# Designing a nanobody against a Dictyostelium MATH domain

The target is the MATH domain of DDB_G0272348, a TNF receptor-associated factor family protein from Dictyostelium discoideum. The binding site lies where helices meet loops, and it mixes hydrophobic side chains, charged groups and exposed backbone.

Target sequence: VYKNKWVISNYSEQEQQGISKDYIKSPLFKIGNSTFFLKWFPFGKKKLNYCSIFLYKTQDDKSIIVNYYIHLVNNQISDEVYEKRGCQKYDSENGSAGYGSSQFIKRADLLNDANGFLINDSITIEIEI

Starting nanobody: QVQLVESGGALVQPGGSLRLSCAASGFTISGALLRWYRQAPGKEREWVAGMRAVGNLISYEDSVKGRFTISRDDARNTVYLQMNSLKPEDTAVYYCNVRDDTEYWGQGTQVTVSS

Co-folded model of the target and the binder:
Amino acid sequence: VYKNKWVISNYSEQEQQGISKDYIKSPLFKIGNSTFFLKWFPFGKKKLNYCSIFLYKTQDDKSIIVNYYIHLVNNQISDEVYEKRGCQKYDSENGSAGYGSSQFIKRADLLNDANGFLINDSITIEIEI
Amino acid sequence: QVQLVESGGALVQPGGSLRLSCAASGFTISGALLRWYRQAPGKEREWVAGMRAVGNLISYEDSVKGRFTISRDDARNTVYLQMNSLKPEDTAVYYCNVRDDTEYWGQGTQVTVSS
Repeated sequence: VYKNKWVISNYSEQEQQGISKDYIKSPLFKIGNSTFFLKWFPFGKKKLNYCSIFLYKTQDDKSIIVNYYIHLVNNQISDEVYEKRGCQKYDSENGSAGYGSSQFIKRADLLNDANGFLINDSITIEIEI
Repeated sequence: QVQLVESGGALVQPGGSLRLSCAASGFTISGALLRWYRQAPGKEREWVAGMRAVGNLISYEDSVKGRFTISRDDARNTVYLQMNSLKPEDTAVYYCNVRDDTEYWGQGTQVTVSS
């Protein structure tokens, strides 16, 4: 079981990547012999009023079945929960397919101080596999 | 019917200025992600500037910072790119890109910077 935290600090600056290339890419992390990363879409992969989160595998010659749990840390300020669970096969043929949630959280809810997700210009995404 | 029509491309001398326009019809730009791209001969299309009306978020490619300004006029449903201090390397076809739930591209306008 792998647990990882991804802190997107200086969020007001980093979210500008959502304008140029739609997403912010996480550091790489390994699961077994396969390498993965997350893409956070500040203005959504499809619907602009949402933020999206997707798990990607880098290209290699391996296939792996991944049970993942992704959630946004609320910093204990509210009871709001934003999360996604999935079970997906990541094939060796191409590592470009991502799985996750296109409507993970409304951008307005992410930025609302009462919800506790954006603290000190940072958000934290946790993933368990 | 959705349509994006760019205009304003021209031949100018180095150091000159141009203002590009992108008039949108068939949808409203006020909530959209608004971008300009360019493509020089033999090169891949590259992002130049972008903005999102909500939150007043504006971003530029490093080589155009301080010289180019993206803006919009919601009443005219039009996106602009003011280009100052133009250089020969700015020579390209400039494309308007507007994204809401769907991504739309204009047909492009030619900018040529040459003495």

Numbering runs sequentially along each chain and follows no antibody scheme. On the target, helices supply I19, S20 and R107, while loops supply D22, F43, G44 and L48. The nanobody meets them with all three CDR loops and part of its framework.

Every structure and outcome here is a computational prediction, and none comes from an assay. Each candidate is made from the best design so far and compared with it. Substitutions are always in the nanobody.

## R to N at position 52

R52, in CDR2, rests against the target's F43 and hydrogen-bonds to the backbone of L48, with its positive charge near the target's R107. The first candidate changes it from R to N.

The two designs score about level, so the starting design stays. N52 touches the target's I19 and F43. Relief from charge repulsion may offset the lost hydrogen bond.

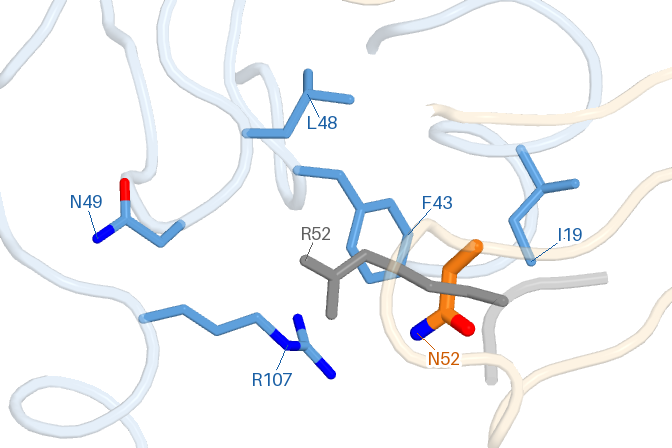
R to N at position 52 near the target's I19, F43, L48 and R107, with the old side chain gray, the new one orange and target residues blue. Dashes in these pictures mark polar contacts in a single prediction; only those that persist from model to model count as bonds in the text.

## G to W at position 50, L to K at position 57

Both substitutions fall in CDR2, where G50 only grazes the target's I19 and L57 lies against F43.

The calculation strongly disfavors the pair and finds no reliable binding pose. Tryptophan may be too bulky, or lysine may be a poor partner for an aromatic patch near the target's R107. This candidate cannot separate the two.

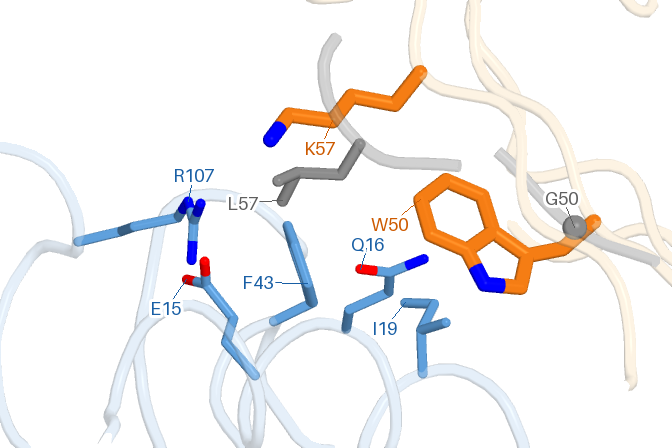
G to W at position 50 and L to K at position 57, with the target's Q16, I19, F43 and R107.

## G to N at position 50

Here G50, with its faint contact to the target's I19, is the only residue changed, from G to N.

The candidate scores far below the best design so far and cannot be docked with confidence. Even a modest side chain is costly, which suggests that glycine leaves room the target needs.

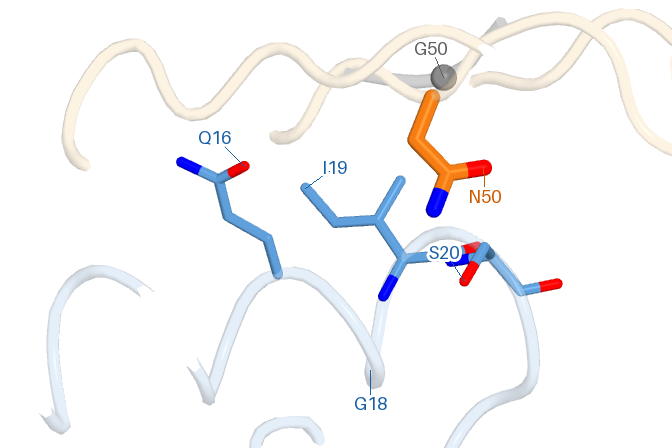
G to N at position 50, laid onto the earlier design's pose, with the target's Q16, G18, I19 and S20.

## S to A at position 59, D to E at position 101

S59, in CDR2, touches the target's I19. D101, in CDR3, forms a salt bridge with the target's K47.

This candidate scores above the starting design, and both substitutions are carried forward. A59 contacts the target's Q16 as well as I19, while E101 gives up the salt bridge and lies along K46. The nanobody's E103 also comes near the like-charged D22 of the target. Alanine may suit the helix surface better than serine, but neither substitution can be credited alone.

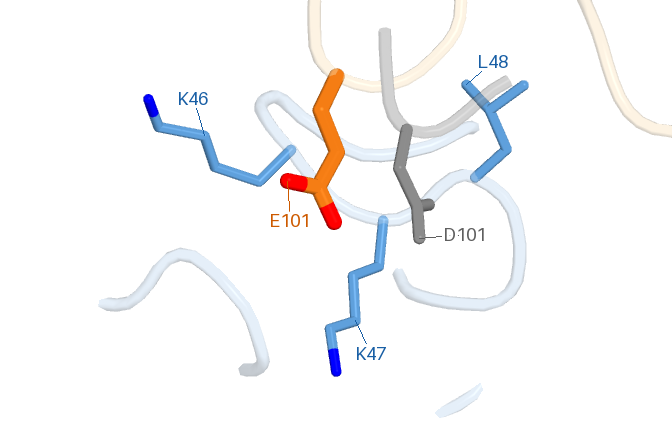
D to E at position 101, with the target's K46, K47 and L48.

## G to P at position 31

G31, in CDR1, just brushes the target's L48. The substitution from G to P restricts the backbone there.

The calculation has no real preference, and glycine stays. P31 is equally peripheral, though the nanobody's L33 loses its contact with L48. This edge of the interface seems to contribute little.

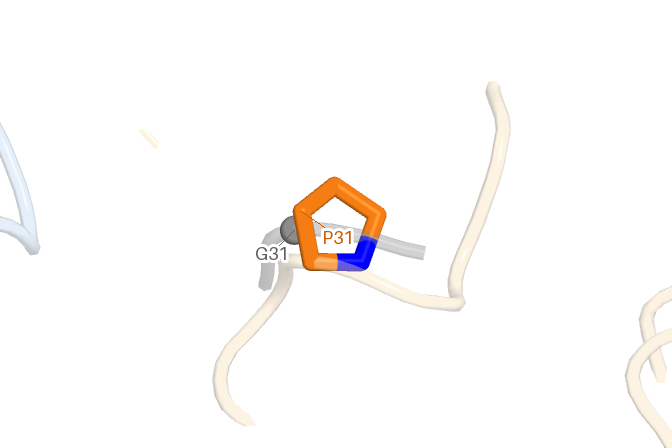
G to P at position 31, with no target residue close enough to be drawn.

## R to Y at position 52, E to D at position 101

Tyrosine replaces R52, which meets the target's F43 and L48 backbone near R107. Aspartate replaces E101, which lies along the target's K46.

The result is roughly a tie, and neither is kept. Y52 sits against F43 and L48, and D101 regains the K47 salt bridge and hydrogen-bonds to the L48 backbone. The nanobody's L33 leaves L48, and its E103 moves away from D22. Gains and losses may cancel.

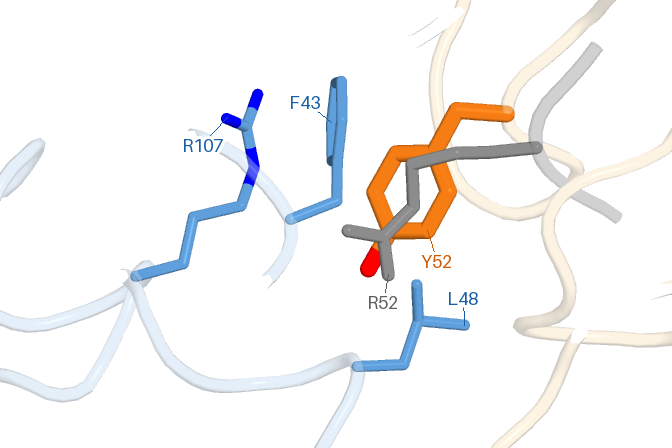
R to Y at position 52, with the target's F43, L48 and R107.

## R to F at position 52

This candidate changes only R52, the neighbor of the target's F43, L48 and R107, from R to F.

Again the score is essentially unchanged, and arginine remains. F52 contacts F43 and L48, apparently making up for the lost backbone hydrogen bond and no more.

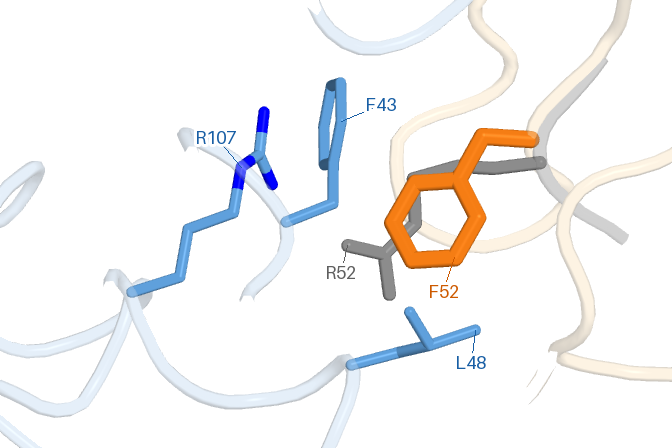
R to F at position 52, with the target's F43, L48 and R107.

## G to A at position 31, R to Y at position 35

Both positions are in CDR1. G31 hardly reaches the target's L48, whereas R35 hydrogen-bonds to the backbone of I19 and forms a salt bridge with D22.

The pair scores far below the best design so far, with no dependable pose. Since position 31 tolerates proline, the likelier cause is Y35, which has no positive charge to offer D22.

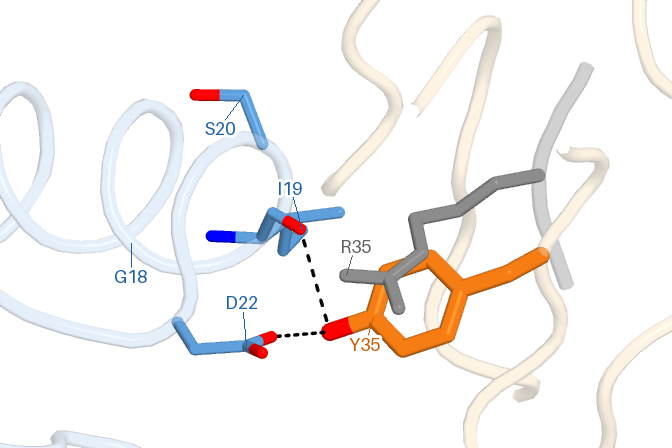
R to Y at position 35, with the target's G18, I19, S20 and D22.

## G to Y at position 50, R to S at position 99

G50 sits just within reach of the target's I19. R99, in CDR3, lies against the target's D22, forms a salt bridge with it and hydrogen-bonds to the backbone of G44.

These substitutions are heavily disfavored, and the model settles on no convincing complex. Either could be responsible: tyrosine may crowd position 50, and serine has neither the length nor the charge of arginine.

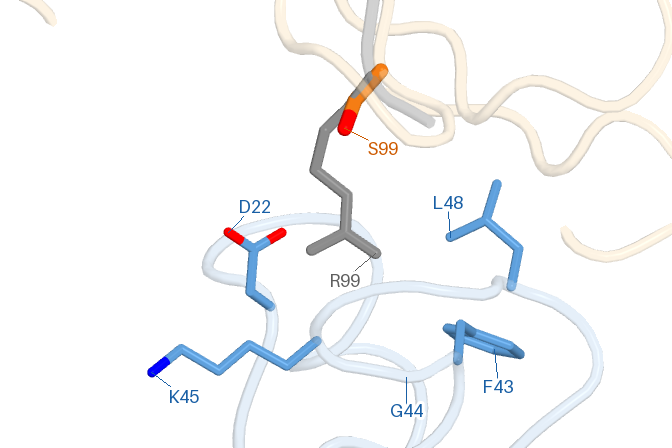
R to S at position 99, laid onto the earlier design's pose, with the target's D22, F43, G44, K45 and L48.

## R to N at position 99

Now R99, which links the target's D22 and G44, is changed by itself, from R to N.

The score falls far below that of the best design so far, and the pose is uncertain. Asparagine can donate hydrogen bonds, but it is short and neutral. This position probably needs both reach and positive charge.

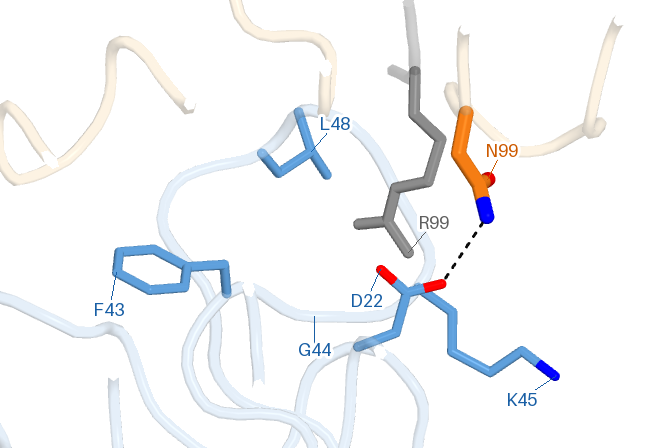
R to N at position 99, with the target's D22, F43, G44, K45 and L48.

## L to Y at position 33, R to L at position 52

L33, in CDR1, contacts the target's L48. R52 lies on the target's F43 and bonds to the L48 backbone, close to R107.

The calculation disfavors this candidate by a wide margin. Y33 touches I19 and L48 and hydrogen-bonds to the I19 backbone, while L52 rests on F43. The nanobody's R35 loses its own bond to that backbone, so tyrosine may be displacing a more useful partner.

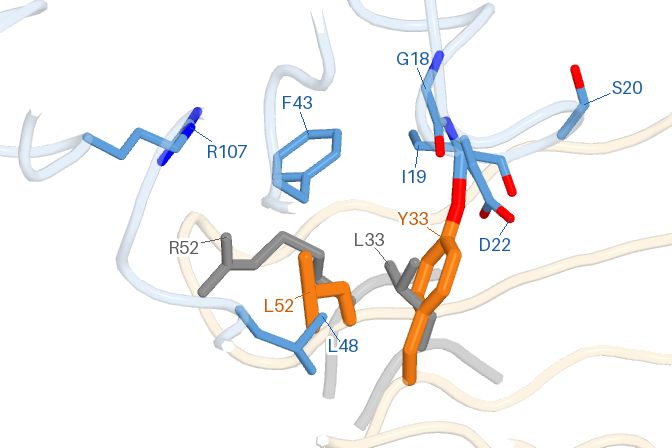
L to Y at position 33 and R to L at position 52, with the target's I19, D22, F43, L48 and R107.

## L to Y at position 33, E to D at position 101

Tyrosine again replaces L33, beside the target's L48, this time with aspartate replacing E101, beside K46.

This pair also scores far below the best design so far and yields no trustworthy pose. D101 has been tolerated in earlier designs, so suspicion falls on Y33, whose rigid ring may not fit.

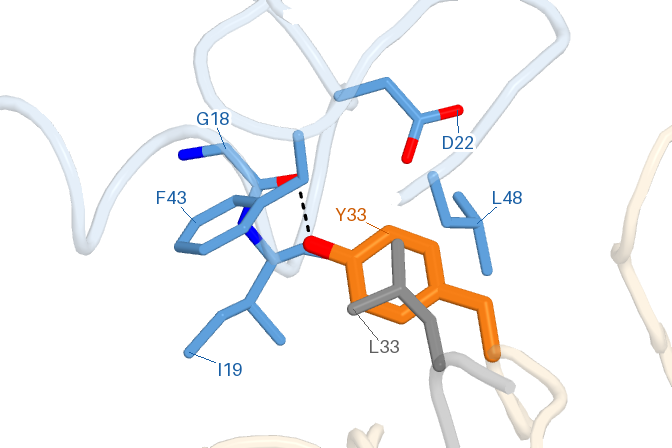
L to Y at position 33, with the target's G18, I19, D22, F43 and L48.

## R to L at position 52

R52, still next to the target's F43, L48 and R107, now changes from R to L with no other substitution.

The calculation favors it, making this the best design so far. L52 keeps the F43 contact, gives up the backbone hydrogen bond and removes the charge near R107. The nanobody's L57 also gains contact with the target's I19.

Losing the charge cannot be the whole explanation, because asparagine and phenylalanine lose it too and only break even. Leucine's compact hydrophobic shape may let CDR2 settle better. The result also points to Y33 as the problem when the two were combined.

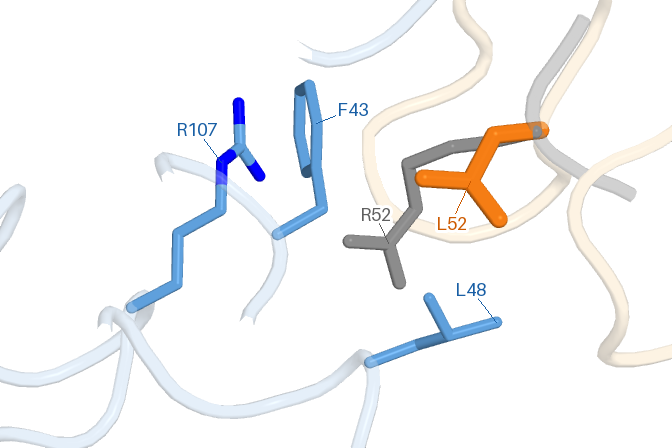
R to L at position 52, with the target's F43, L48 and R107.

## R to K at position 35, G to V at position 50

R35 engages the target's D22 and I19 backbone, and G50 lightly touches I19. Lysine preserves the charge at one position, and valine adds a branched side chain at the other.

The candidate lands far below the best design so far, without a credible pose. Every side chain tried at position 50 has accompanied such a drop, so valine could account for it. Whether lysine can stand in for R35 remains open.

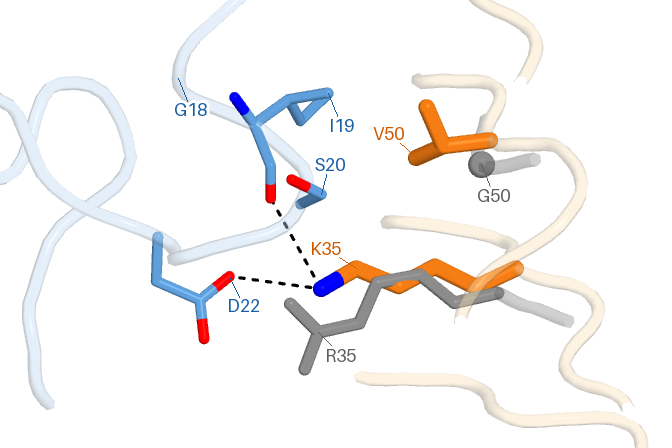
R to K at position 35 and G to V at position 50, with the target's G18, I19, S20 and D22.

## L to M at position 33, L to I at position 57

L33 now contacts the target's I19 and L48, and L57 contacts I19 and F43. Both substitutions keep the side chain hydrophobic while changing its shape.

Together they score above the best design so far, and both are kept. M33 and I57 each lie against I19 and F43. Elsewhere, the nanobody's W47 reaches the target's Q16, L52 reaches L48 and V54 reaches N49, while A59 leaves I19. The hydrophobic surfaces probably fit more closely, though each substitution's share is unknown.

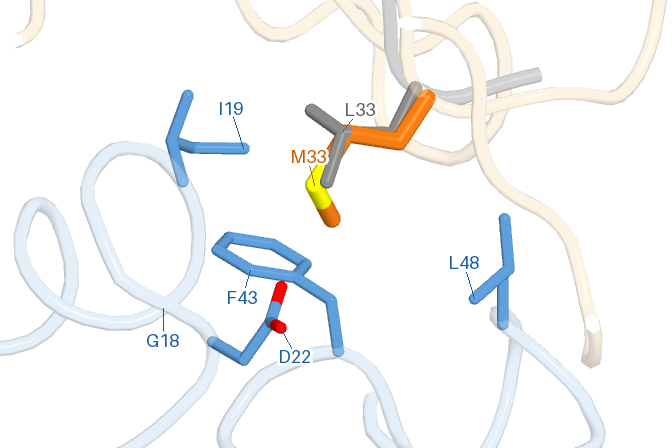
L to M at position 33, with the target's G18, I19, D22, F43 and L48.

## The final design

The best design overall carries L to M at position 33, R to L at position 52, L to I at position 57, S to A at position 59 and D to E at position 101. It scores far above the start, and its interface is predicted with confidence.

Final sequence: QVQLVESGGALVQPGGSLRLSCAASGFTISGAMLRWYRQAPGKEREWVAGMLAVGNIIAYEDSVKGRFTISRDDARNTVYLQMNSLKPEDTAVYYCNVRDETEYWGQGTQVTVSS

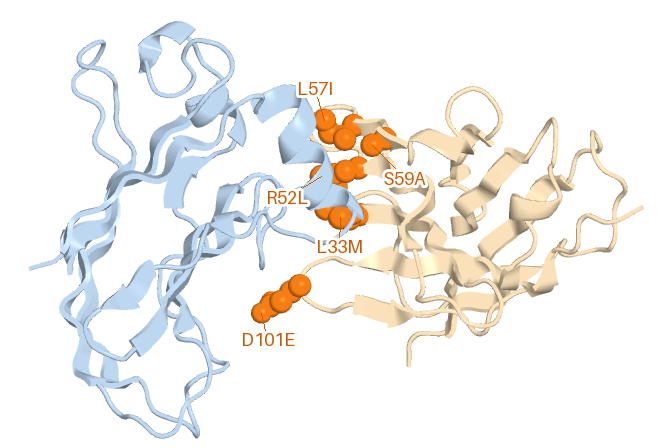
The final complex, with the target pale blue, the nanobody pale orange and the side chains that differ from the start as orange spheres.

## What this target wants from a binder

The predictions favor a hydrophobic cover over the target's I19, F43 and L48, provided by aliphatic side chains in the nanobody's M33, L52 and I57. From the framework, W47 lies along the target's Q16, I19 and S20, and Y37 hydrogen-bonds to the S20 backbone, though neither was varied.

They also favor arginines at nanobody positions 35 and 99. Both pair with the target's D22 and bond to its backbone, R35 at I19 and R99 at G44 and K45. The evidence is firmer for R99, which was changed alone. At the edges, a small residue at nanobody position 59 and an acidic one at 101 suit the target's Q16 and lysine-rich loop, respectively.

The calculations argue against any side chain tried at position 50, tyrosine at 33, and short neutral residues at 99. Aromatic rings at 52 bring no predicted gain. The favored binder keeps G50 and both arginines, and refines the hydrophobic fit around them.